# Minibinder substitutions against a Microbacteriaceae cold shock domain protein

The target was a cold shock domain-containing protein from a Microbacteriaceae bacterium.

Target sequence: MPTGHVKFFDNVKGFGFVQSDEGTEAFLHVSNLPDGTTDIKPGTRIEYSIVDSKRGAQVMTMRIIEVPESLEKKQRANARMKNEDLVILVEGLISALDKIRPGIEHGRLPEGASAEKLARLLRTLADQLHS

Starting binder sequence: MSREALRRLIRELEEFLRDIKAFTRRVRREHDRSGGRTQFSESLVRFMERYVRGLEAEIEELRRRLRAM

Folding the sequences together gives this model.
């Protein structure tokens, strides 16, 4: 079965075009997308079969092999703080922990807004280390 | 197929033709204006144009069948 990629797809009108790795073209209708799929993005890699018609080649069956790399890259980048922001967070935590140490020695912990702020910073750092 | 069912099919295909023909003309204009620097190669634009012509011929054949009923 040929492999190729989606060149264009109009999710409202339900049609588009694909191109094989060899450069041949075919028409794609929304009814021929995999079950449960009603849209597909340009650049999606597919494996497919064609049928010839008087209009030209048309996709008969298809499956998705790979989605565009830029989406995966964008998702990865959004999940992690920049290194310089991480350094700022860590420096702020070191300072805050130093400030509370004398009180802890006398049985006092931060309360109210101060406690909530410190807990948020600790949770933020933990999320970065865990992900 | 009934005469009424054939009329409905023709109308549906004419609506589809309107959409894909307008899109194809727009893509051709952008391709020519840019000197071929769009995401759509000359080969793809020509395929789309052939697809439109094939659909036009199919609709005309269906209209001939309707007249013969």
């Amino acid at each position: 079965m040929p492999t190729g990629h989606v060149k264009f797809f109009d999710n409202v009108k339900g049609f588009g075009f694909v191109q094989s790795d060899e450069g041949t073209e075919a028409f794609l209708h929304v009814s021929n997308l995999p079950d449960g799929t009603t849209d597909i993005k340009p650049g999606t890699r597919i494996e497919y079969s064609i049928v010839d018609s008087k209009r030209g080649a048309q996709v008969m069956t298809m499956r998705i092999i790979e989605v565009p790399e830029s989406l995966e890259k964008k998702q990865r980048a959004n999940a992690r703080m920049k290194n310089e922001d991480l350094v700022i967070l860590v420096e702020g935590l070191i300072s805050a922990l130093d400030k509370i140490r004398p009180g802890i020695e006398h049985g006092r912990l931060p309360e109210g807004a101060s406690a909530e702020k410190l807990a948020r910073l600790l949770r933020t750092l933990a999320d970065q280390l865990h992900s | 197929m009934s005469r009424e069912a054939l009329r409905r099919l023709i109308r549906e295909l004419e609506e589809f033709l309107r959409d894909i023909k307008a899109f194809t003309r727009r893509v051709r204009r952008e391709h020519d204006r840019s000197g071929g620097r769009t995401q759509f190669s000359e080969s793809l634009v020509r395929f789309m144009e052939r697809y439109v012509r094939g659909l036009e011929a199919e609709i005309e054949e269906l209209r001939r069948r309707l007249r013969a009923m």

All structures and binding effects here were predicted from computer models, and none was measured.

## Binder helix 2 and the target's strands

The first mutant had isoleucine in place of Tyr51, which packed against the target's Phe27, Arg55 and Gln58 and hydrogen-bonded to the latter two. Predicted affinity decreased sharply relative to the starting design, which remained the current lead. No reliable pose emerged. A short, branched side chain probably could not cover the surface that the ring had.

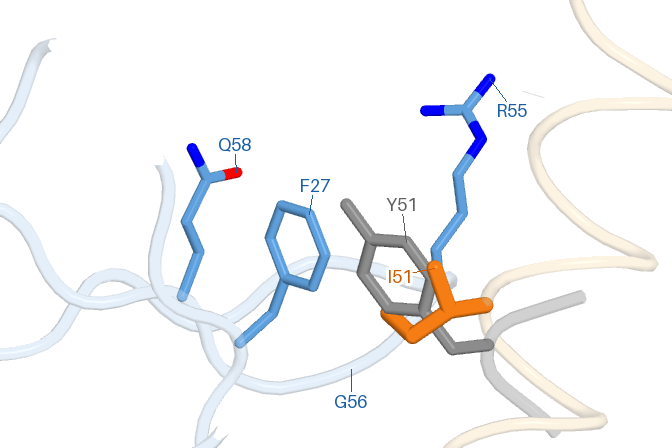
Isoleucine in place of Tyr51 near target Phe27, Arg55 and Gln58, with the old side chain gray, the new one orange and target residues blue. The close-ups each come from a single predicted structure, whose polar contacts are dashed; the text goes by what most predictions agree on, which may be fewer bonds.

The next mutant put glutamate in place of Leu44, which lay against the target's Lys7, Phe17 and Glu25. The complex was predicted to form less readily. Glutamate kept those contacts, adding a salt bridge to target Lys7 and a hydrogen bond to target Gln19. However, it brought like charge close to target Glu25, and binder Ile20 and Phe47 lost contact with target Phe17. These costs apparently outweighed the gains.

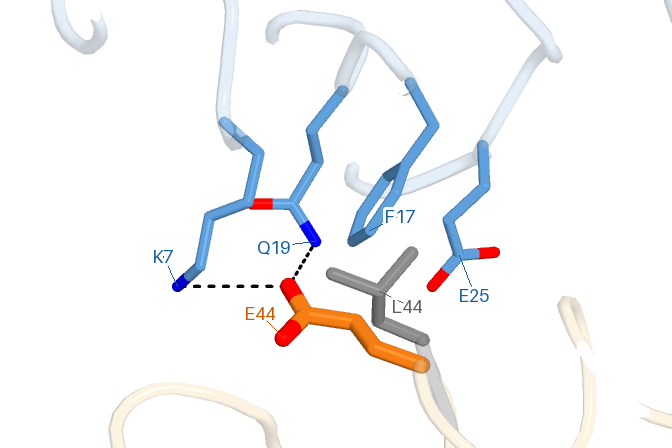
Glutamate in place of Leu44, with target Lys7, Phe17, Gln19 and Glu25.

Leucine was then tried in place of Met48, whose only partner was the target's Phe17. The models showed much looser binding. Leucine still touched that ring, so the contacts did not explain the loss.

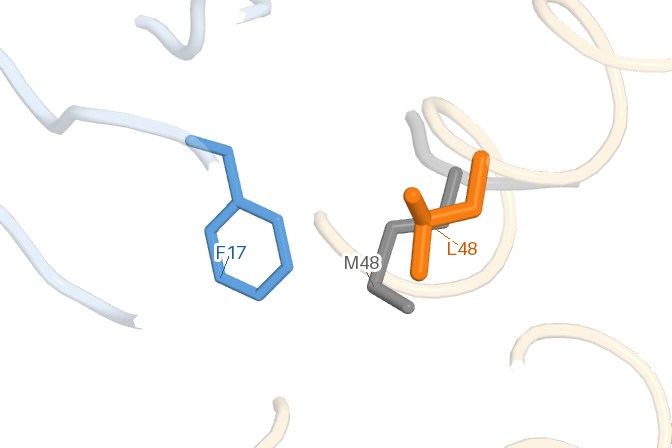
Leucine in place of Met48, with target Phe17.

Another mutant combined leucine in place of Met48 with leucine in place of Phe47, which rested on the target's Phe17, Glu25 and Ala26. With both present, predicted binding stayed about level, and the starting design remained the current lead. Leu47 touched only target Glu25 and Ala26, while Leu48 reached target Phe27. Binder Phe40 picked up target Phe17, and binder Tyr51 lost its hydrogen bond to target Gln58. This repacking may explain why Leu48 was tolerated here.

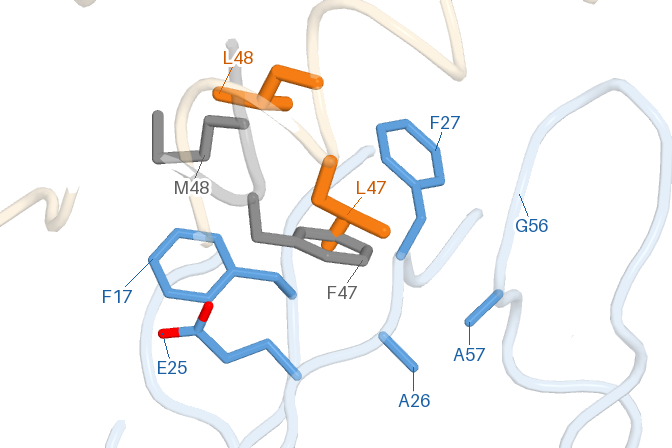
Leucines in place of Phe47 and Met48, with target Phe17, Glu25, Ala26 and Phe27.

Next came valine in place of Thr24, a helix 1 residue without a steady target contact, together with phenylalanine in place of Tyr51, the ring on the target's Phe27, Arg55 and Gln58. The pair was expected to improve binding, and this mutant became the current lead. Phe51 kept all three packing contacts without the hydrogen bonds, suggesting that the ring mattered more than its hydroxyl. Val24 made no steady contact either, and binder Gln39 lost a backbone hydrogen bond to target Lys7. Neither substitution was tested alone, so the gain could not be assigned.

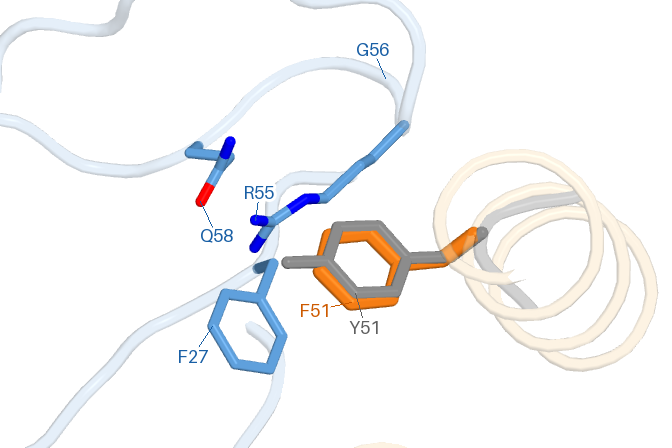
Phenylalanine in place of Tyr51, with target Phe27, Arg55 and Gln58.

## Binder helix 1 and its partners on helix 2

The following mutant had methionine in place of Phe16, which packed against the target's Phe15 and Phe27. Predicted affinity increased over the current lead, and the substitution was carried forward with Val24 and Phe51. Met16 kept only the contact with target Phe27, while binder Phe23 gained one with target Phe17. A slimmer, flexible side chain may have let helix 1 settle better on the target's aromatic rings.

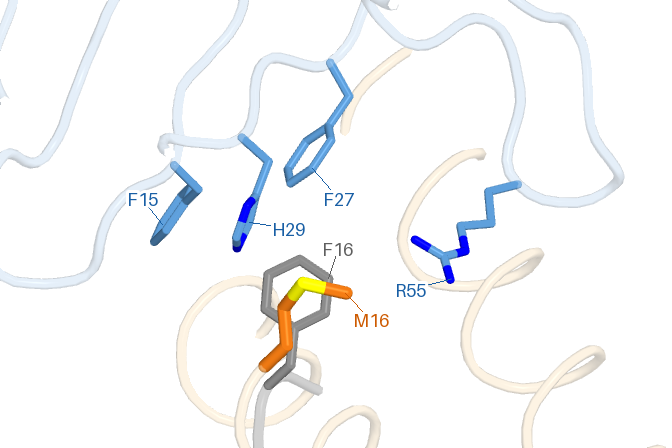
Methionine in place of Phe16, with target Phe15 and Phe27.

Valine in place of Leu13, which only grazed the target's Arg55, was paired with methionine in place of Phe51, which contacted target Phe27, Arg55 and Gln58. The modelled complex formed less readily, and the pair was dropped. Val13 still grazed the arginine, while Met51 gained target Phe17 but lost target Gln58. Losing the flat ring was a plausible cause, although valine could have contributed.

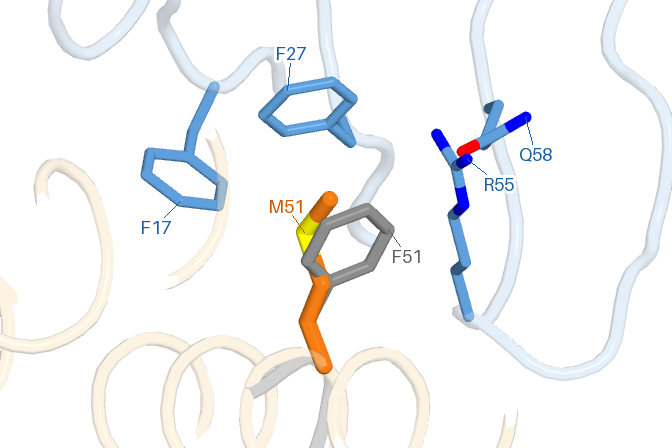
Methionine in place of Phe51, with target Phe17, Phe27, Arg55 and Gln58 and the old binder laid onto the new pose.

One mutant carried lysine in place of Leu13, at the fringe of the target's Arg55, and glutamate in place of Asp19, which packed and formed a salt bridge with the target's Lys13. The prediction was for looser binding than the current lead's. The new binder lysine put positive charge near target Arg55. Glu19 still touched target Lys13 but made no salt bridge, perhaps because its extra length misplaced the charge. Either change could have been responsible.

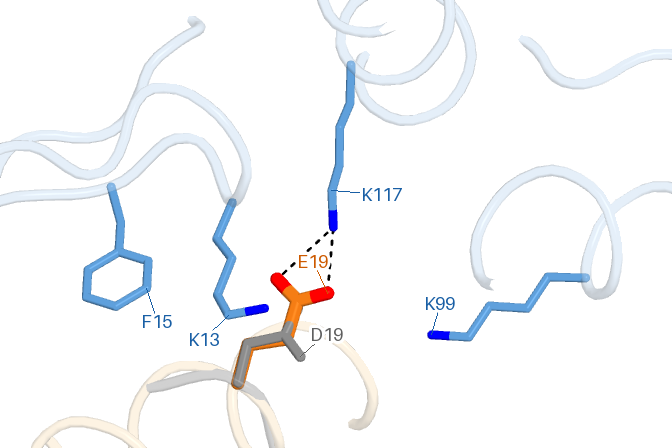
Glutamate in place of Asp19, with target Lys13 and Phe15 and the old binder laid onto the new pose.

Tyrosine in place of Phe23 was introduced alongside histidine in place of Met48. Phe23 had sat against the target's Phe8, Phe15 and Phe17, and Met48 against that same Phe17. With these in place, predicted binding fell steeply, and the mutant could not be placed reliably on the target. Both substitutions brought polar groups to an aromatic patch, where burying them was probably costly, but their effects were not separated.

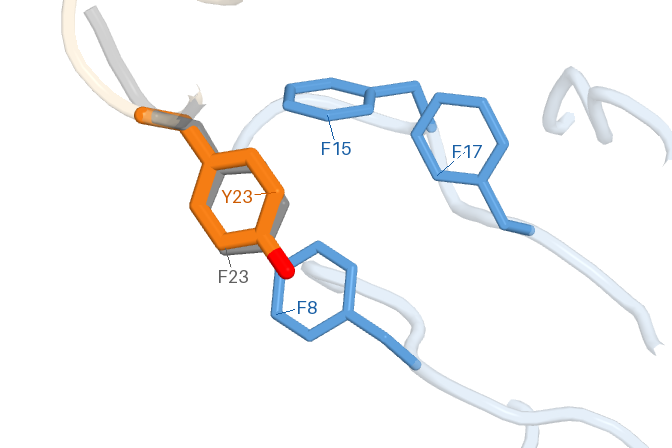
Tyrosine in place of Phe23, with target Phe8, Phe15 and Phe17.

## Around binder position 47

Valine was tested in place of Phe47, the ring spanning the target's Phe17, Glu25 and Ala26. This was expected to weaken binding greatly. Val47 no longer reached target Ala26. Binder Leu44 gained target Phe17, but binder Phe23 lost it, Ser43 lost its hydrogen bond to target Glu25, and Leu55 came away from target Arg55. The smaller side chain seemed to unsettle packing well beyond its own site.

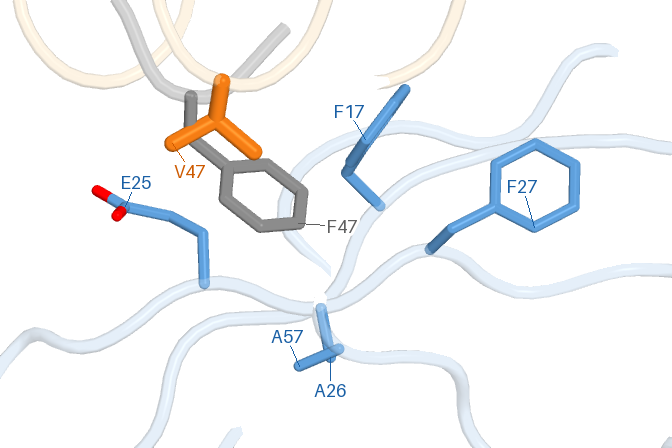
Valine in place of Phe47, with target Phe17, Glu25 and Ala26.

Leucine in place of Phe47 was then tried alone, replacing the same three contacts. Computed affinity decreased sharply against the current lead, and no dependable pose was found. Leucine had been tolerated here beside Leu48 in the starting design, so its effect probably depended on the surrounding side chains.

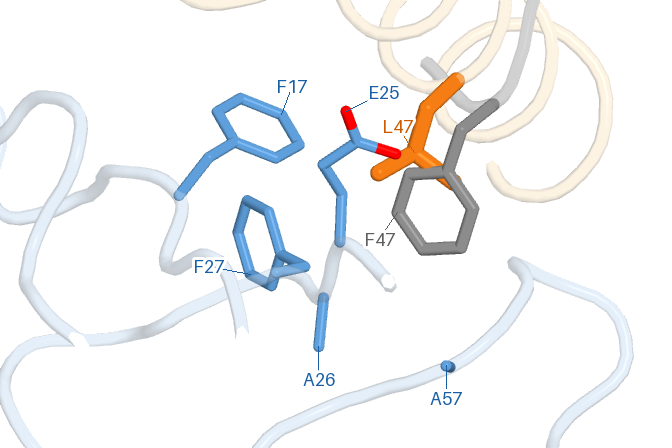
Leucine in place of Phe47, with target Phe17, Glu25 and Ala26.

A further mutant joined leucine in place of Phe47 to proline in place of Phe51, exchanging the rings that covered the target's Phe17 and Phe27, respectively. The complex was predicted to form far less readily, and its arrangement was uncertain. Proline lacks a backbone amide hydrogen and may have distorted helix 2, although Leu47 alone had already caused a large predicted loss.

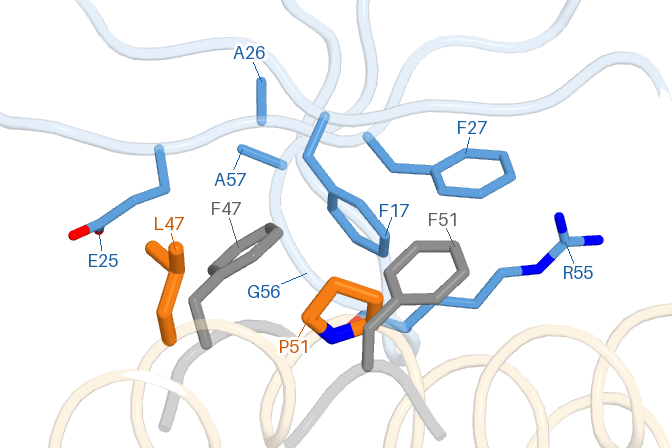
Leucine in place of Phe47 and proline in place of Phe51, laid onto the earlier design's pose, with target Phe17, Phe27 and Arg55.

## The target's charged loops and neighbouring strands

Alanine in place of Leu13, which brushed the target's Arg55, came with arginine in place of Glu58, which packed against that residue and formed a salt bridge with it. The models showed looser binding than for the current lead. Ala13 had no steady contact, and binder Arg58 set like charge beside target Arg55. Trading attraction for repulsion was the likely cause, though it was not isolated.

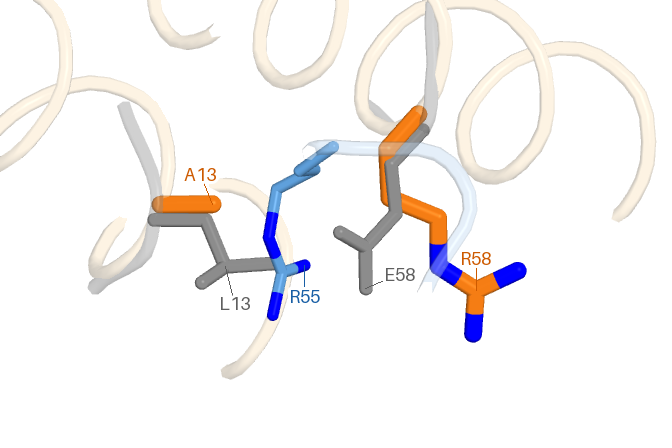
Arginine in place of Glu58 and alanine in place of Leu13, with target Arg55.

The next mutant had arginine in place of Asp19, the salt-bridge partner of the target's Lys13. With it in place, predicted binding fell. Arg19 packed against that lysine and hydrogen-bonded to its backbone, but the salt bridge was gone, and binder Arg26 now lay near the lysine too. The site appeared to prefer a well-placed negative charge.

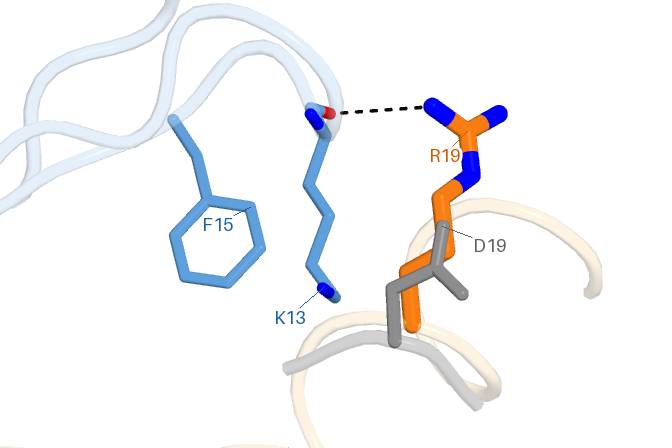
Arginine in place of Asp19, with target Lys13 and Phe15.

Arginine was also tried in place of Glu61, which formed a salt bridge with the target's Lys54. This was expected to leave binding about as it was, and the current lead was retained. Arg61 packed against the lysine despite their like charges. The new packing may have offset the lost bridge, or the bridge may have contributed little.

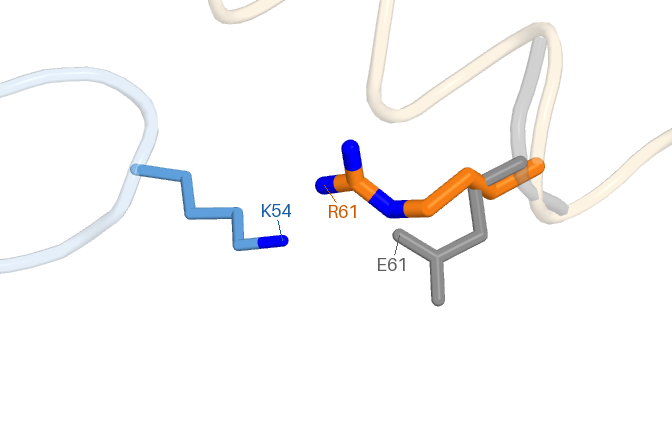
Arginine in place of Glu61, with target Lys54.

Serine was put in place of Phe47, the ring on the target's Phe17, Glu25 and Ala26. Predicted affinity decreased greatly relative to the current lead, and the models gave no trustworthy pose. A small polar side chain presumably left this surface poorly covered.

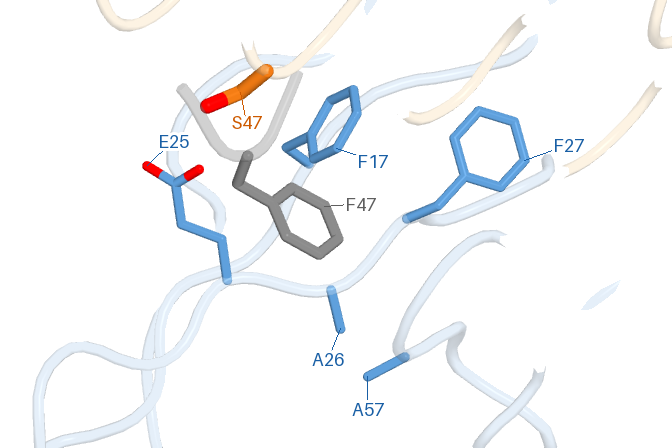
Serine in place of Phe47, with target Phe17, Glu25 and Ala26.

## What the target wanted from a binder

The best design had methionine in place of Phe16, valine in place of Thr24 and phenylalanine in place of Tyr51. It was predicted to bind far better than the starting design, with a confidently modelled interface.

Final binder sequence: MSREALRRLIRELEEMLRDIKAFVRRVRREHDRSGGRTQFSESLVRFMERFVRGLEAEIEELRRRLRAM

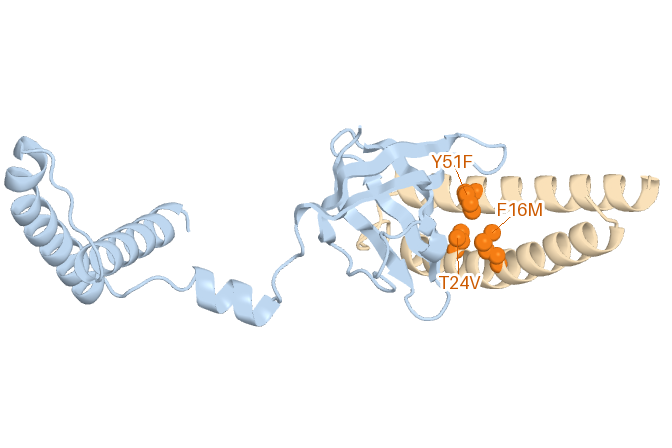
The whole final complex, with the target pale blue, the binder pale orange and side chains that differ from the start as orange spheres.

The predictions favored nonpolar cover for the target's Phe8, Phe15, Phe17 and Phe27, supplied by binder Met16, Ile20, Phe23, Phe40, Phe47, Met48 and Phe51. Aromatic rings did best at binder positions 47 and 51, and methionine outperformed phenylalanine at 16. Leucine at 47 or 48 was tolerated only when both came together.

Around this core, the models favored binder Asp19 opposite target Lys13 and leucine over glutamate at 44. They probably also favored binder Glu58 opposite target Arg55, while position 61 accepted either charge. They argued against shrinking the binder's rings at 47 and 51, placing positive charge near target Lys13 or Arg55 and, less certainly, adding polar groups over the aromatic patch.